Researcher: An arginine on a strand of the target sits amid acidic side chains from our nanobody. The target is a type II toxin-antitoxin system PemK/MazF family toxin from Weissella.

Its sequence is: MNSDYVPEKGDIVLVDFSPSRGEEIAKRRPAVVLSTPGYYLTSGLVIVVPITHATNNRLRDTFIPFETDADVDGLINPFQVRSMSVKGRHIAYAGGQVDENTLNQVFQFLDFALDR

The starting nanobody is: QVQLQESGGGLVMTGGSLRLSCAVSGRSFSDYDFAWFRQAPGKEREFVSGMEADEWWTYSADSVKDRFTISRDKTKNTVYLQMNSLKPEDTAVYYCAAAVDDPDTSISNIGNYDYWGQGTQVTVSS

Modeller: That is target R29. Numbering runs sequentially along each chain, without an antibody scheme. Every structure and binding outcome here is computed, not measured.

Researcher: The first design changes the binder's D to E at position 54 and P to G at position 103. D54, in CDR2, forms a salt bridge with target R29 and hydrogen bonds with T52, H53 and A54. P103, in CDR3, rests against target F17. What happens?

Modeller: The design is predicted to bind worse, so the starting sequence stays. No reliable pose emerges. Glutamate may be too long, or glycine may loosen the loop, but their effects cannot be separated.

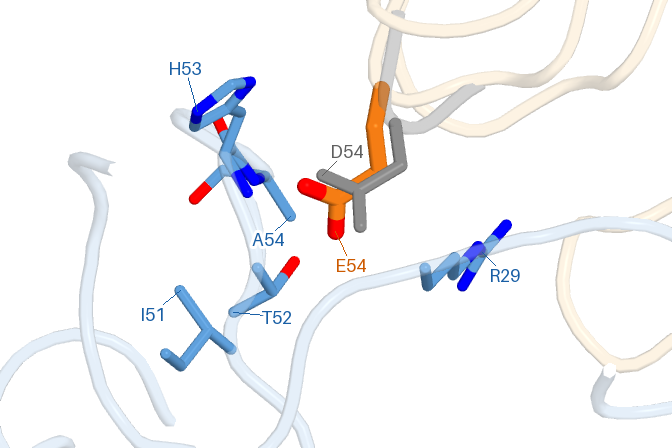
D to E at position 54, overlaid on the earlier pose, with the old side chain gray, the new one orange and target R29, T52, H53 and A54 blue. Each close-up shows one of several predicted models, with close polar atoms joined by dashes; the description keeps to bonds found in a majority of the models.

Researcher: What about E to D at position 52? This CDR2 glutamate lies against target K27 and pairs with R29.

Modeller: That is a predicted gain, and it carries forward. Aspartate keeps both contacts, while binder W57 now meets target L14. The shorter side chain may hold the same charge in place with less flexibility.

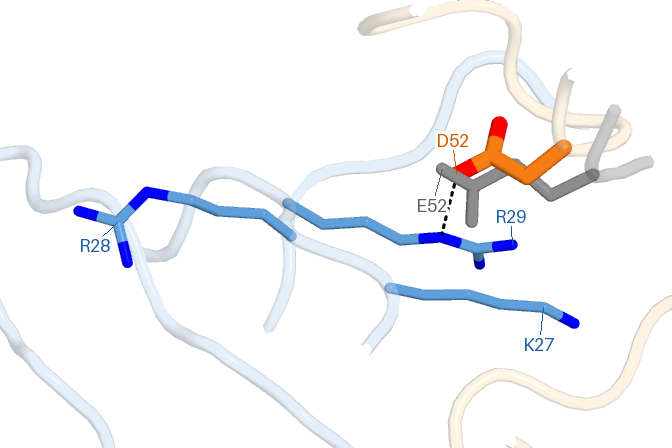
E to D at position 52, beside target K27, R28 and R29.

Researcher: In CDR1, D33 makes a salt bridge with target K27. How does D to A at position 33 fare?

Modeller: It underperforms the best design so far in silico, so D33 stays. Alanine only grazes K27, and binder D101 loses its own salt bridge to that lysine. D33 probably helps position K27 as well as balancing its charge.

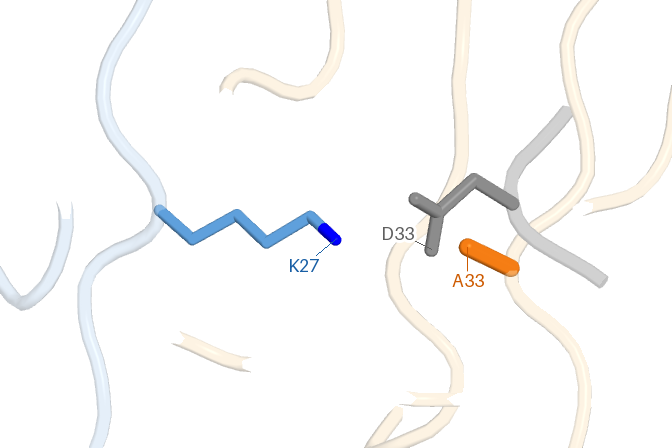
D to A at position 33, beside target K27.

Researcher: And D to S at position 52, where the aspartate touches target K27 and pairs with R29?

Modeller: By the model, this is less likely to bind, and D52 remains. Serine still touches K27, but the salt bridge goes, and binder D54 loses some contacts with target T52 and H53. A short side chain apparently needs the negative charge too.

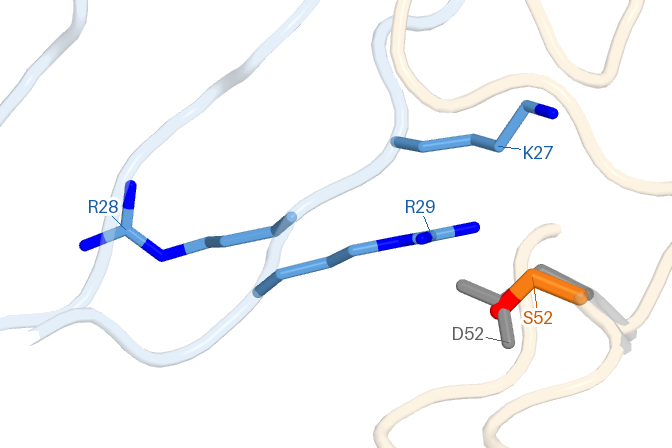
D to S at position 52, with target K27, R28 and R29.

Researcher: Next come D to A at position 31 and S to A at position 108. In the best design so far, CDR1's D31 hydrogen-bonds to target N56, and CDR3's S108 to the backbone of target I25.

Modeller: The pair gives a predicted loss and is dropped. A31 hardly reaches N56, while A108 touches I25 without the hydrogen bond. Binder T105 and I107 also lose contacts with target K27. Removing the polar groups is the likely cost, though either change could be responsible.

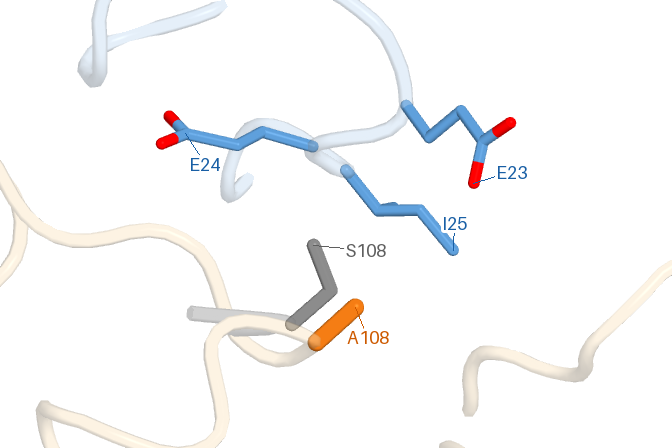
S to A at position 108, near target E23, E24 and I25.

Researcher: What of S to N at position 30 with P to M at position 103? S30 just brushes target T55, and P103 now sits only loosely by target F17, S18, K27, R29 and R82.

Modeller: This outperforms the best design so far in silico, and both changes stay. N30 has no lasting target contact, whereas M103 nestles against target F17, R29, P50 and Q80. Flexible methionine plausibly fills space that proline leaves open, although its contribution is not isolated.

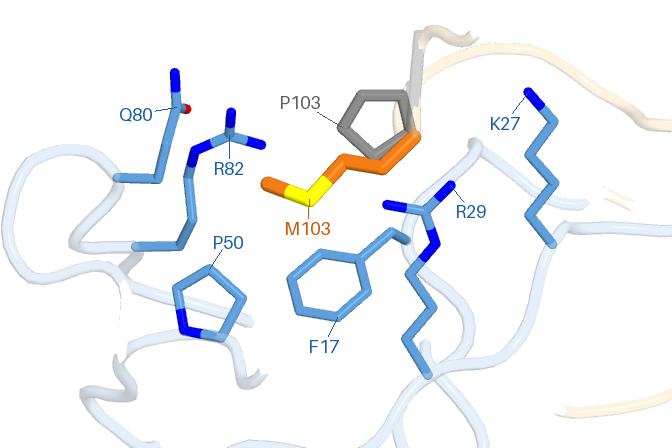
P to M at position 103, among target F17, R29, P50 and Q80.

Researcher: Now take E to D at position 55 and M to I at position 103. E55, in CDR2, has no consistent target partner, while M103 has the contacts you just described.

Modeller: Predicted binding is far worse, with no dependable pose, and neither change is kept. Branched isoleucine might fit poorly where methionine lies, but this pair cannot establish that.

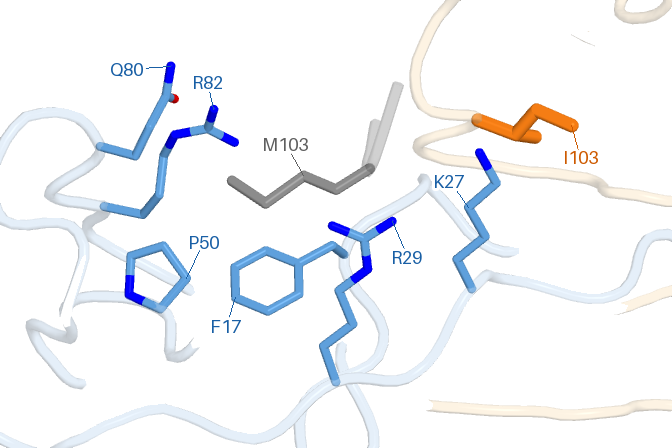
M to I at position 103, overlaid on the earlier pose near target F17, R29, P50 and Q80.

Researcher: And E to D at position 55 alone, shortening that unpartnered glutamate?

Modeller: It too brings a large predicted loss and no reliable pose, so E55 stays. The contacts do not explain why. Since this change suffices by itself, the previous result cannot be pinned on isoleucine.

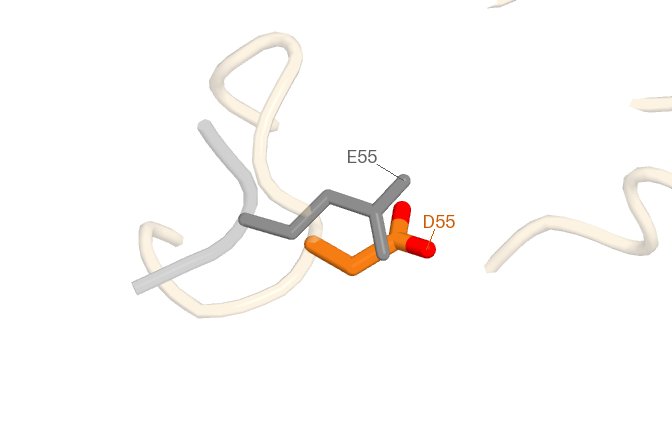
E to D at position 55, overlaid on the earlier pose, with no target residue close enough to draw.

Researcher: In CDR3, what follows from T to V at position 105 and S to P at position 106? T105 hydrogen-bonds to target K27, and S106 touches target E24 and bonds to the I25 backbone.

Modeller: The model rates this more likely to bind, making it the best design so far. Those hydrogen bonds disappear, V105 only skims target S18 and K27, and binder N109 stops leaning on E24. P106, however, lies against both S18 and E24. Its ring may stiffen the loop in a suitable shape, though valine could also contribute.

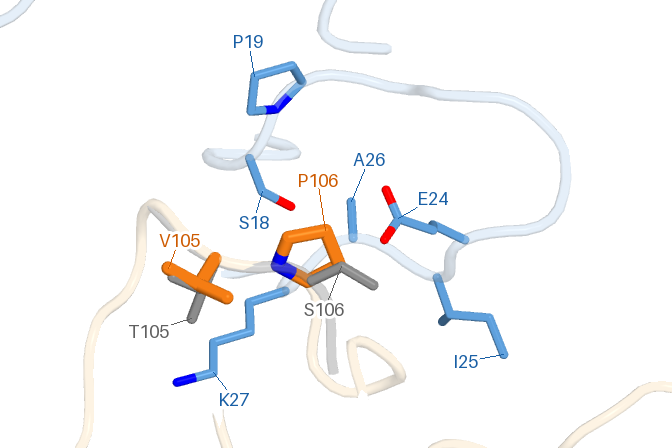
S to P at position 106 and T to V at position 105, near target S18, E24, I25 and K27.

Researcher: CDR2's Y59 lies across target I25 and K27 and hydrogen-bonds to the R28 backbone. What does Y to F at position 59 do?

Modeller: It is predicted to bind worse, so tyrosine stays. The ring keeps its contacts, and binder M103 gains a backbone hydrogen bond with target S18, but the bond to R28 is gone. The missing hydroxyl probably accounts for the difference.

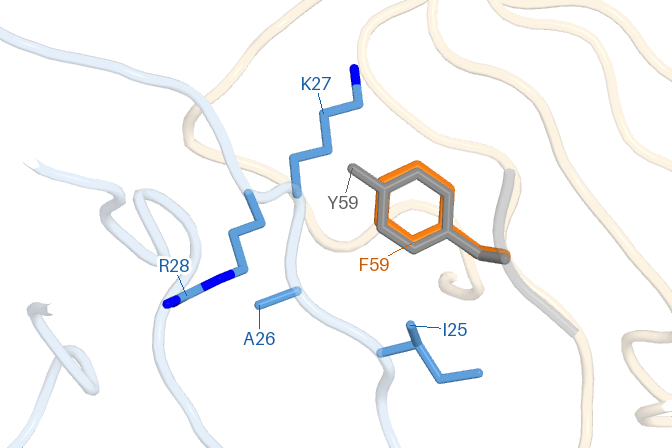
Y to F at position 59, beside target I25, K27 and R28.

Researcher: And Y to R at position 59, replacing the same ring and hydroxyl?

Modeller: That underperforms by a wide margin in silico and is discarded. Arginine still touches target I25, but loses the K27 contact and the R28 bond, and binder N109 loses its hydrogen bond to target E24. It also puts positive charge near R28, so repulsion likely adds to the cost.

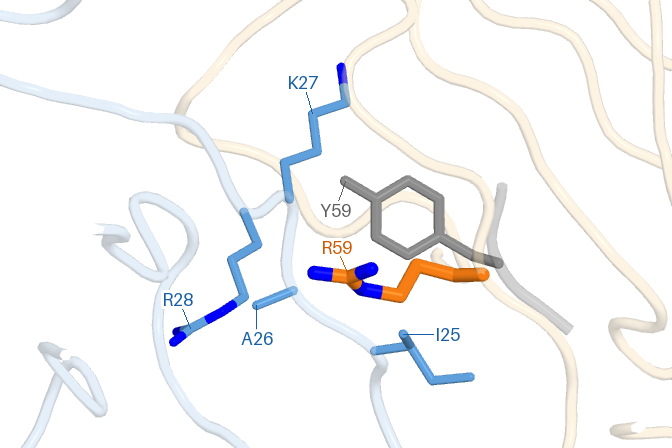
Y to R at position 59, with target I25, K27 and R28.

Researcher: How about P to V at position 106, where proline rests on target S18 and E24?

Modeller: The design is far less likely to bind, by the model, and P106 remains. There is no trustworthy pose to inspect. Valine is also nonpolar, so proline's backbone constraint or compact shape may be what matters.

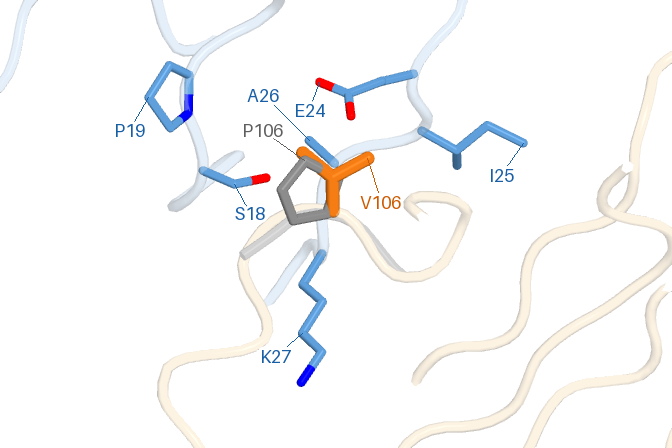
P to V at position 106, overlaid on the earlier pose near target S18, P19 and E24.

Researcher: Consider D to L at position 54. The aspartate pairs with target R29 and hydrogen-bonds to T52, H53 and A54.

Modeller: The predicted loss is large, so D54 stays. Leucine still lies against R29, T52 and H53, and its backbone still bonds to H53, but the salt bridge and the other hydrogen bonds vanish. Filling this space evidently cannot replace the carboxylate.

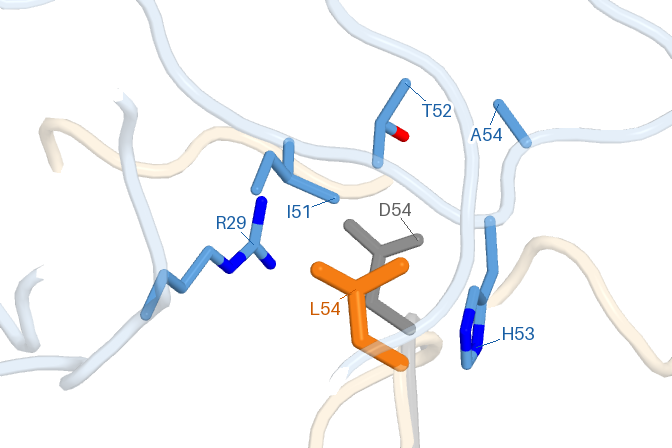
D to L at position 54, among target R29, T52, H53 and A54.

Researcher: What about D to L at position 52 with D to Y at position 104? D52 touches target K27 and pairs with R29, while CDR3's D104 pairs with target R82.

Modeller: Together they are predicted to bind far worse, and both aspartates stay. L52 touches K27 and R29, and Y104 lies against R82 and hydrogen-bonds to it, but neither salt bridge survives. Binder D54 and W56 lose some packing, although M103 gains a backbone bond with target S18. Lost charge pairing is the likely cause, with each change's share unknown.

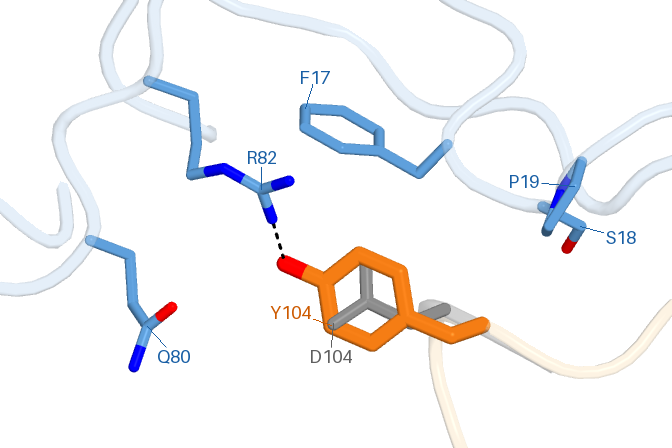
D to Y at position 104, near target F17, Q80 and R82.

Researcher: And A to G at position 53? This CDR2 alanine makes no persistent contact with the target.

Modeller: It is predicted to bind better and is kept. Glycine has no regular target partner either, but binder D31 now meets target A54 and hydrogen-bonds to the backbones of T55 and N56. The effect seems indirect, perhaps because removing the methyl group lets neighbouring loops settle differently.

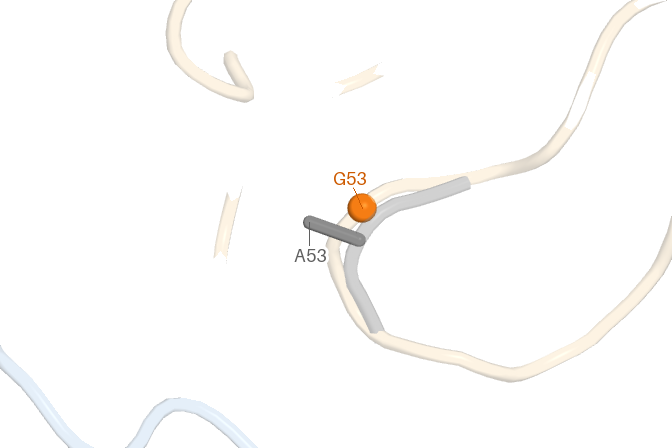
A to G at position 53, with no target residue close enough to draw.

Researcher: Which design is best overall?

Modeller: That one, which carries N30, D52, G53, M103, V105 and P106. It is predicted to bind far better than the start, with a confidently modelled interface.

Its sequence is: QVQLQESGGGLVMTGGSLRLSCAVSGRSFNDYDFAWFRQAPGKEREFVSGMDGDEWWTYSADSVKDRFTISRDKTKNTVYLQMNSLKPEDTAVYYCAAAVDDMDVPISNIGNYDYWGQGTQVTVSS

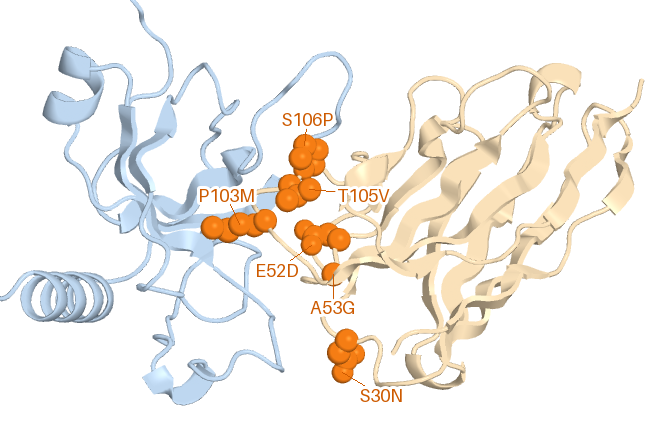
The final complex, with the target pale blue, the binder pale orange and side chains that differ from the start as orange spheres.

Researcher: So what does this target want from a binder?

Modeller: The predictions favor acids facing its basic residues: binder D33 and D101 at target K27, binder D52, D54 and D101 at R29, and binder D104 at R82, though positions 101 and 104 are never changed alone. They also favor tyrosine at 59, whose hydroxyl reaches the target backbone.

Around those, the preferred design has methionine at 103 against target F17 and P50, and proline at 106 against S18 and E24, each introduced alongside another change. Binder W56 covers target P30 and V72, while binder F47, I107 and S108 gather around target I25. Glycine at 53 and glutamate at 55 are favored despite little direct contact.

The predictions argue against neutralizing the paired acids, placing positive charge near target R28, shortening the side chain at 55, or putting valine at 106.